Target: a Knr4/Smi1-like domain-containing protein from Bacillales.

Target sequence: MSIELILSSLNKRLGKEKTITIQRENGEIINVTCDWNNPVTDQELKEFSLKTSHILPKDFYAFLKLCNGGKLFSEGMDYFELFNIKEMLNYLNEYDTDINYYKSAYDKSWYMIGYYKGYGDYLFIDSEKVANCEDDYLIYVQVGDIQRLSMNFETWLDRFIVAQGARYWLW

Starting nanobody (VHH), numbered sequentially along the chain: QVQLQESGGGLVQAGGSLRLSCAASGSYSDGFLRTWYRQAPGKQREWVATMNASGRTIYASSVEGRFTLSRDNAKNTVYLQMNSLKPEDTAVYYCNLGDFEIRYWGQGTQVTVSS

Structure prediction before any mutation:
């Protein structure tokens, strides 16, 4: 399923108020919001290319051309954030964050694309995998565990939406 | 139209060094990346290293510490310095220039590392 179809399908469910009712893993029924940023600009993409040698996969590039990140399944302080491209650059440059905790396990080819607020988990892309046209380029990092996901961004996002924001890759 | 010309390949004994060159001609975006790939007989093409227009580099894990990218802006040329060569490095090395949407390829240069 293409990124365009995934986003179109979710947006129909959200409606004008950008809200949807979901069931969390613990059975709780709540109303959450999903809010997408405007598309990435050519200047922002150029800045990424000038400030890093990291490689955007085809499907993630297509996503950015439609939405430069966003916040998914937001309720209060709990949400999954997909970073805009400027935020991705900021996190590459050694800011005081939990990323330093993982620095010894952090490969130089990885770059952060998202953060699950509430859990404190991070989503990365591995540029080496992307450059070799391999589909298993996503890495999920939580305290004490690093998991290479066996999927590309398009598949990950589709399943994440179907799972209503659950961390289904841990099941 | 952009054209790429690789040179500097050859035969070298294990532990030796070679420097590959990739000269670019024509007009292209300053956001384009310069990338080296290699392909050994019977294997899939493998990414080696990438340099952006600002000179920032990233390397495949198999070559990091042994290979170094550099450039000469006056000659519009990117170099791949290959040290501590191993027989596993034997391949045709290809230079590539572009972004996600547009890619230009050189014809390749053979590197052979004898044991």
């Amino acid at each position: 399923m293409s990124i365009e179809l995934i986003l179109s399908s979710l947006n129909k469910r959200l409606g004008k108020e950008k809200t949807i009712t979901i069931q969390r893993e613990n059975g709780e029924i709540i109303n959450v919001t999903c809010d997408w940023n405007n598309p990435v600009t050519d200047q922002e993409l150029k800045e990424f290319s000038l400030k890093t040698s990291h490689i955007l996969p085809k499907d993630f590039y297509a996503f950015l051309k439609l939405c430069n990140g966003g916040k998914l399944f937001s309720e209060g302080m709990d949400y999954f954030e997909l970073f805009n491209i400027k935020e991705m650059l900021n996190y590459l440059n050694e800011y005081d964050t939990d990323i330093n905790y993982y620095k010894s396990a952090y490969d130089k080819s990885w770059y952060m694309i998202g953060y699950y607020k509430g859990y404190g988990d991070y989503l990365f892309i591995d540029s080496e995998k992307v450059a070799n046209c391999e589909d298993d380029y996503l890495i999920y990092v939580q305290v004490g565990d690093i998991q290479r996901l066996s999927m590309n961004f398009e598949t990950w996002l589709d399943r994440f939406i179907v799972a209503q924001g659950a961390r289904y890759w841990l099941w | 139209q952009v054209q790429l010309q690789e040179s500097g390949g050859g035969l070298v004994q294990a532990g030796g060094s070679l420097r590959l060159s990739c000269a670019a001609s024509g007009s292209y975006s300053d956001g384009f990346l310069r990338t080296w790939y290699r392909q050994a007989p019977g294997k899939q093409r493998e990414w080696v290293a990438t340099m952006n227009a600002s000179g920032r580099t990233i390397y495949a894990s198999s070559v990091e510490g042994r290979f170094t990218l550099s450039r000469d802006n006056a000659k519009n040329t990117v170099y791949l310095q290959m040290n501590s060569l191993k027989p596993e490095d034997t391949a045709v090395y290809y230079c590539n220039l572009g972004d996600f949407e547009i890619r230009y390829w050189g014809q390749g240069t053979q590197v052979t590392v004898s044991s």

All structures and binding effects here were computational predictions, with no experimental measurements behind them.

## Trial 1: position 56

Mutating the binder's Arg56 to Ile, in CDR2, was predicted to give much tighter binding. Arginine had hydrogen-bonded to the backbone of target Lys51. Isoleucine instead lay against Lys51 and Thr52, where a helix runs into a loop, and kept the main-chain hydrogen bond to target Ser53. Binder Asn52 also gained a main-chain bond to Ser53. A compact hydrophobic group probably suited this spot better than a long, flexible cation. This variant became the parent.

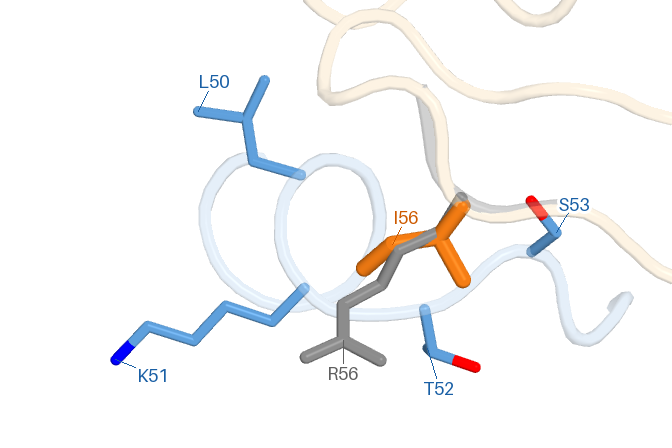
Arg56 to Ile beside target Leu50 through Ser53, with the old side chain gray, the new one orange and target residues blue. Throughout, dashed lines are the polar contacts of just the one model drawn; the text goes by what most predictions agree on, which may be fewer bonds.

## Trial 2: positions 33 and 52

Leu33 to Tyr in CDR1, together with Asn52 to Phe in CDR2, ranked far worse. Leu33 had only grazed target Ser49, but Asn52 had hydrogen-bonded to the backbone of Ser49, Leu50 and Thr52, which a phenyl ring cannot do. The variant could not be placed reliably on the target, and either mutation might have been responsible.

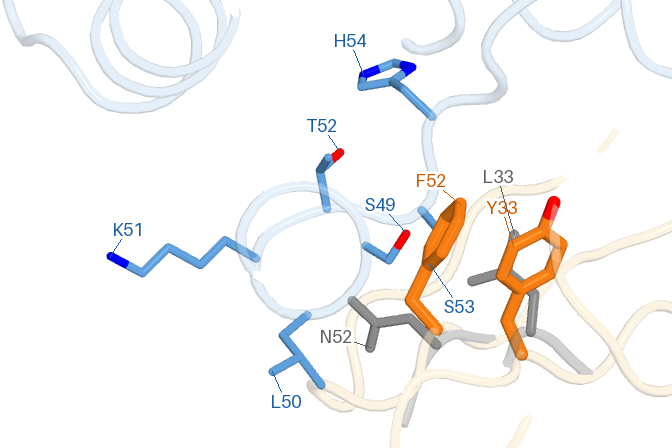
Asn52 to Phe and Leu33 to Tyr, superposed on the parent's pose, near target Ser49 through His54.

## Trial 3: positions 31 and 52

Pairing Gly31 to Arg in CDR1 with Asn52 to Glu was expected to hurt badly. No dependable binding mode emerged. Glutamate is longer than asparagine and cannot donate hydrogen bonds to backbone carbonyls. However, replacing the glycine, which had sat lightly against target Ser49, could also have strained CDR1.

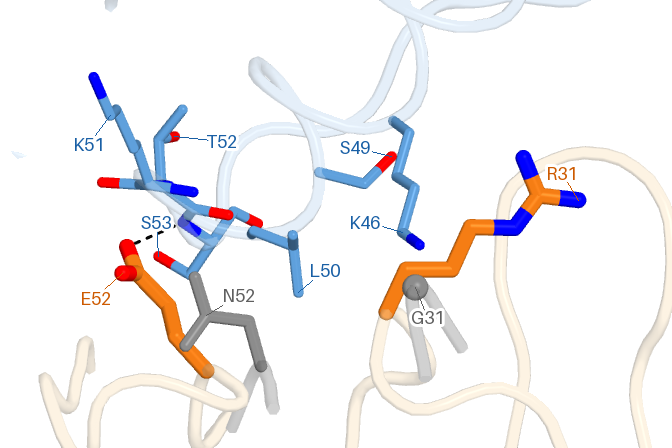
Asn52 to Glu and Gly31 to Arg, with target Lys46 and Ser49 through Ser53.

## Trial 4: positions 54 and 100

With Ser54 to Lys in CDR2 and Phe100 to Tyr in CDR3, the binder was predicted to bind more tightly. Serine's hydrogen bond to the backbone of target Leu50 gave way to lysine resting against that residue, plausibly through its hydrocarbon stem. The ring at 100 stayed on target Tyr61 but exchanged Lys58 for Leu56, while binder Asn52 lost its packing against Thr52. This trial alone could not apportion the gain, and both mutations were carried forward.

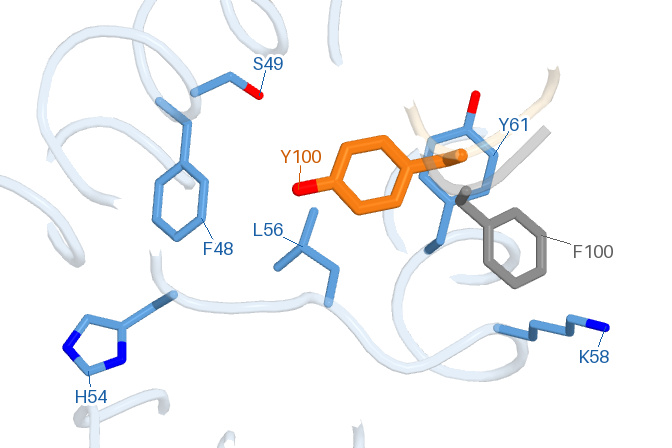
Phe100 to Tyr among target Phe48, Ser49, His54, Leu56, Lys58 and Tyr61.

## Trial 5: position 33

Leu33 to Ile ranked worse than the parent. Leucine had brushed target Ser49 and Thr52, whereas isoleucine made no consistent contact. Such marginal contacts did little to explain the drop, and Leu33 stayed.

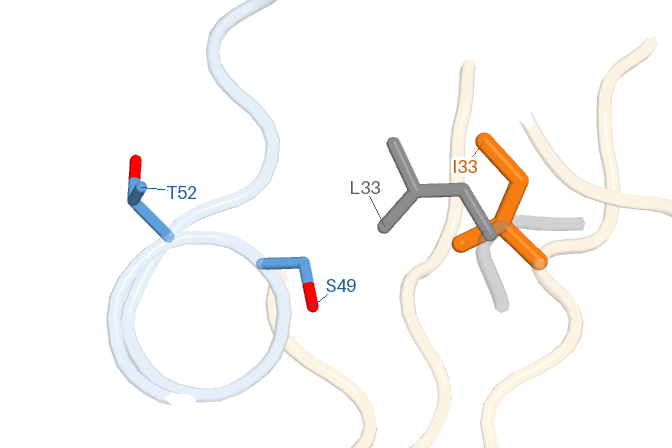
Leu33 to Ile near target Ser49 and Thr52.

## Trial 6: position 100

Changing Tyr100 to Leu was predicted to weaken binding. Tyrosine had covered target Leu56 and Tyr61, but leucine reached only Tyr61. The patch seemed to favor a broad aromatic ring over a smaller aliphatic group, and the parent was retained.

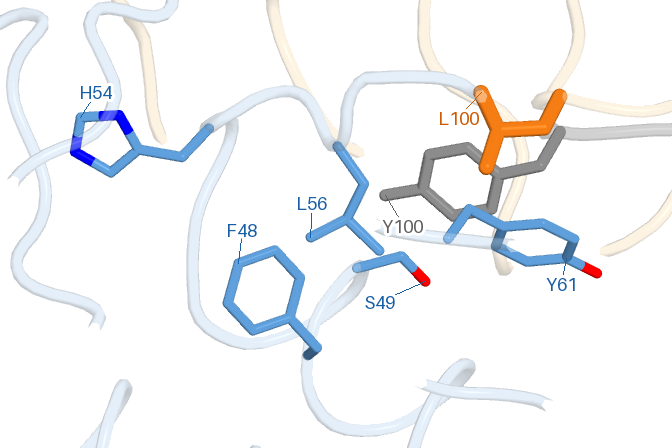
Tyr100 to Leu, with target Phe48, Ser49, His54, Leu56 and Tyr61.

## Trial 7: position 33

Leu33 to Thr left the ranking about the same. Threonine, like isoleucine, lost the faint contacts with target Ser49 and Thr52, so that loss alone did not account for trial 5. A new hydrogen bond from binder framework Tyr37 to the backbone of target Ala131 may have compensated here. The mutation was not kept.

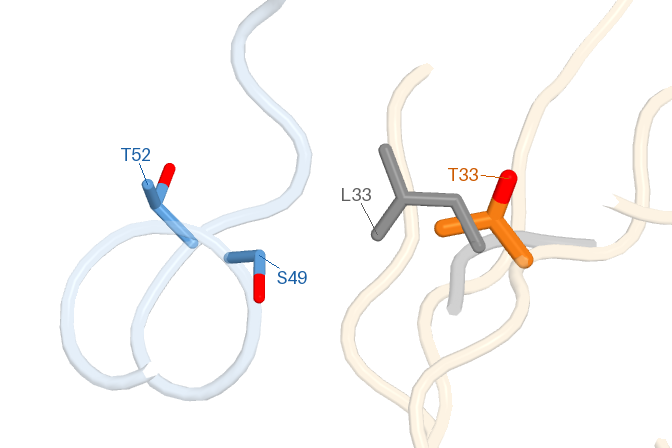
Leu33 to Thr alongside target Ser49 and Thr52.

## Trial 8: position 58

The CDR2 mutation Ile58 to Leu was expected to help. In the parent, isoleucine had leaned on target Ser53. Leucine kept that contact and added His54, plus Ser109 on a separate loop. As the two side chains are isomers, the gain probably came from shape, with leucine branching farther from the backbone and bridging both loops. Leu58 joined the parent.

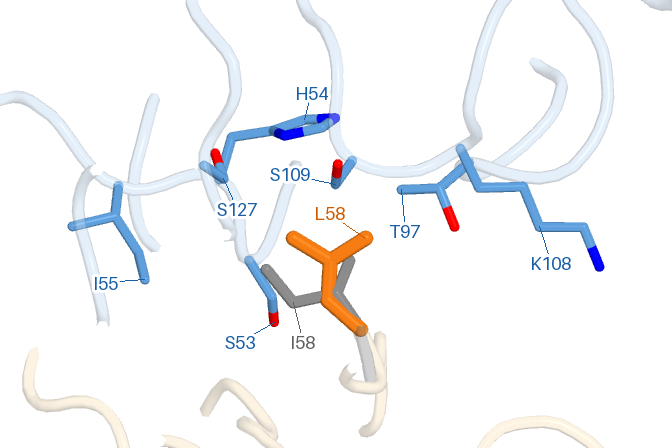
Ile58 to Leu, with target residues including Ser53, His54 and Ser109.

## Trial 9: position 100

Reverting Tyr100 to Phe made essentially no difference to predicted binding. The ring remained against target Tyr61 and swapped Leu56 for Lys58. The hydroxyl therefore looked dispensable, which suggested that Lys54 had supplied most of the gain in trial 4, though it was never tried alone. The parent kept Tyr100.

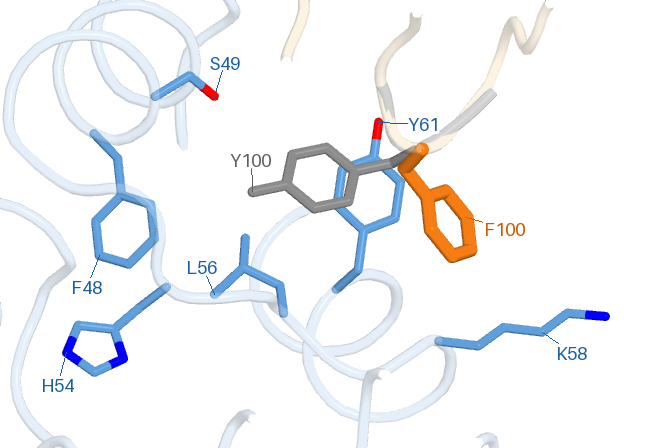
Tyr100 to Phe, with target residues including Leu56, Lys58 and Tyr61.

## Trial 10: position 50

Thr50 to Val, in CDR2, ranked about level with the parent. Threonine had made glancing contact with target Ser53 and Ile55, and valine only with Ser53. Exchanging a hydroxyl for a methyl apparently mattered little with so slight a contact, and Thr50 remained.

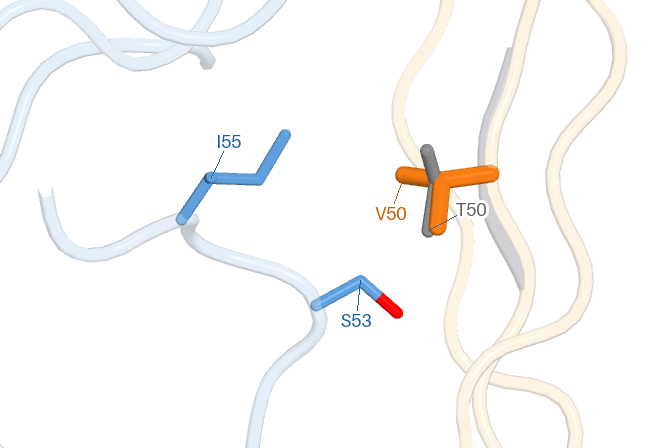
Thr50 to Val next to target Ser53 and Ile55.

## Trial 11: positions 30 and 56

A variant combining Asp30 to Pro in CDR1 with Ile56 to Leu was predicted to bind much more weakly. Proline gave up the salt bridge to target Lys46 and only skimmed Lys46 and Leu50. Leucine held the Lys51 contact and the main-chain bond to Ser53 but lost Thr52, which binder Asn52 now packed against. The missing charge pair, proline's rigidity and a poorer fit at 56 could all have contributed. Neither mutation was kept.

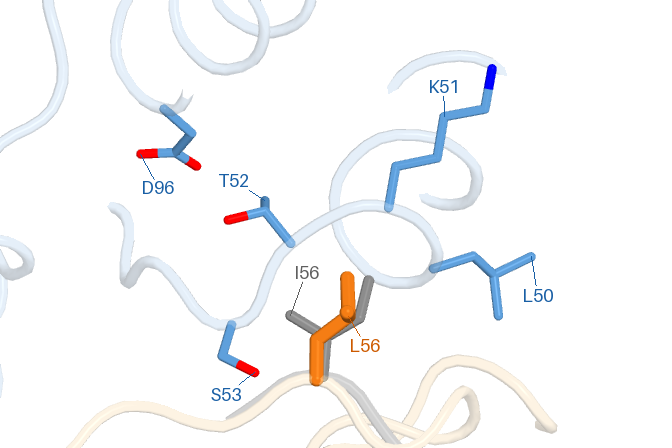
Ile56 to Leu, with target Leu50 through Ser53 and Asp96.

## Trial 12: positions 29 and 101

Ser29 to Gly in CDR1 plus Glu101 to Arg in CDR3 ranked far below the parent. Ser29 had made only passing contact with target Lys46, while Glu101 had hydrogen-bonded to Tyr61. The variant's position on the target was too uncertain to assign new contacts. Reversing the charge at 101 might have disrupted that bond, or glycine might have loosened CDR1.

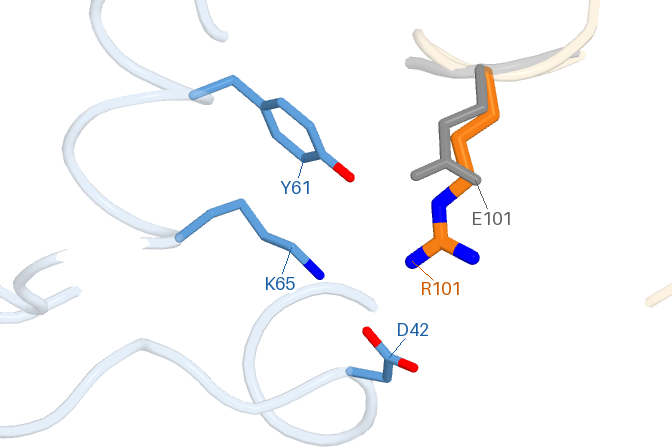
Glu101 to Arg, overlaid on the parent's pose, with target Asp42, Tyr61 and Lys65.

## Trial 13: positions 30 and 52

Asp30 to Asn and Asn52 to Asp, made together, were expected to hurt severely. No trustworthy complex was obtained. Both swaps preserved size, but the first removed the charge that had paired with target Lys46. The second put an acid where an amide had bonded to the backbone of target Ser49, Leu50 and Thr52, and it would likely be repelled by carbonyl oxygens. Their effects could not be separated.

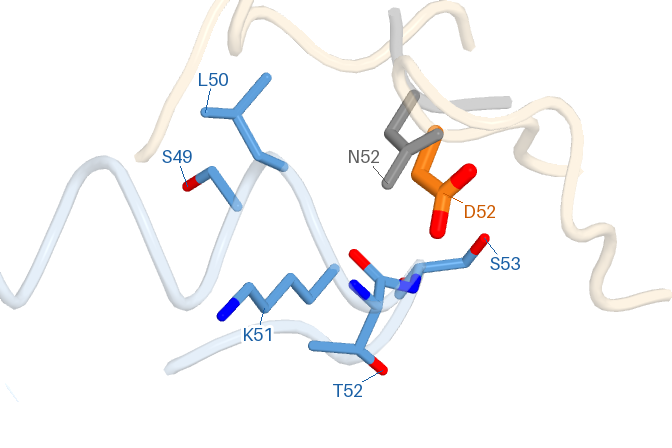
Asn52 to Asp beside target Ser49 through Ser53.

## Trial 14: position 57

Trimming Thr57 to Ala in CDR2 was predicted to be roughly neutral. Both residues only grazed target Ser53, so the threonine side chain appeared to add little. The parent was unchanged.

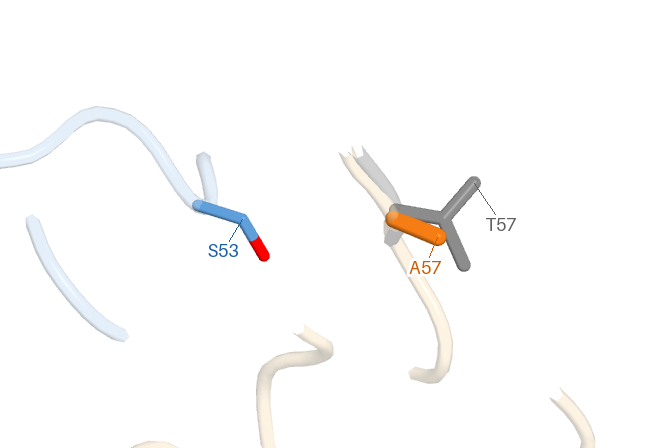
Thr57 to Ala near target Ser53.

## Trial 15: positions 58 and 100

Leu58 to Gly with Tyr100 to Asp ranked worse. The binder also moved to a different pose. Leucine's contacts with target Ser53, His54 and Ser109 disappeared, leaving glycine faintly touching Val143 and Gly144. Asp100, away from Leu56 and Tyr61, formed a salt bridge with target Lys117, hydrogen-bonded to Tyr91 and lay against Tyr115 and Tyr122, but sat near the like-charged Glu81. Removing both hydrophobic side chains probably undermined the original pose, and the new contacts did not appear to make up for it.

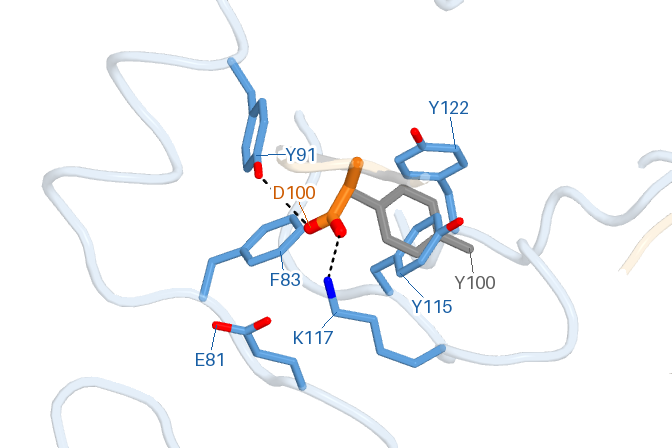
Tyr100 to Asp, with the parent superposed on the new pose, among target Glu81, Phe83, Tyr91, Tyr115, Lys117 and Tyr122.

## The final design and what the target favored

The best design was the parent established in trial 8, carrying Ser54 to Lys, Arg56 to Ile, Ile58 to Leu and Phe100 to Tyr. It ranked far better than the starting nanobody, with a confidently modelled interface.

Final sequence: QVQLQESGGGLVQAGGSLRLSCAASGSYSDGFLRTWYRQAPGKQREWVATMNAKGITLYASSVEGRFTLSRDNAKNTVYLQMNSLKPEDTAVYYCNLGDYEIRYWGQGTQVTVSS

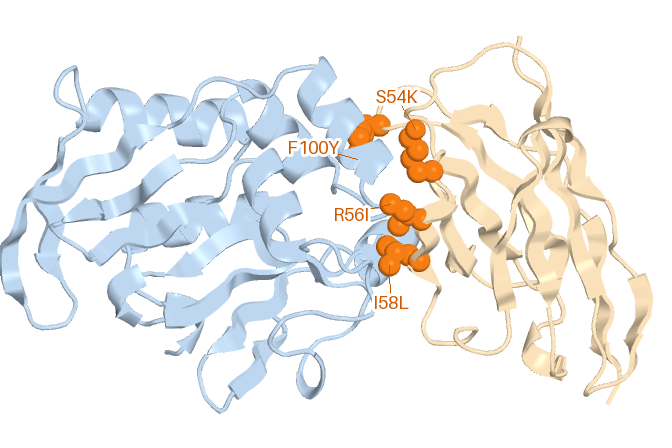
The final complex, with the target pale blue, the binder pale orange and the side chains that differ from the start as orange spheres.

The predictions favored a CDR2 fitted closely along target Ser49 through His54. That meant a small neutral amide at binder position 52 to bond with the target backbone, isoleucine at 56 against Lys51 and Thr52, and leucine at 58 reaching His54 and Ser109. Lysine at 54, against Leu50, was probably helpful too. In CDR3, they favored an aromatic ring at 100 against target Tyr61, with Phe and Tyr about equal.

Around this core, the best model kept binder Asp30 paired with target Lys46 and binder Glu101 bonded to Tyr61. The framework also took part, although these positions were never varied: Trp47 met target Glu128, Ala131 and Asn132, Ser61 bonded to Glu128, and Glu64 paired with Lys108.

The predictions argued against arginine at 56, isoleucine at 33 and a nonaromatic residue at 100. They also discouraged replacing Asn52 or removing the acids at 30 and 101, though that evidence came only from double mutants. Positions 50 and 57 tolerated the small changes tried but offered no predicted gain.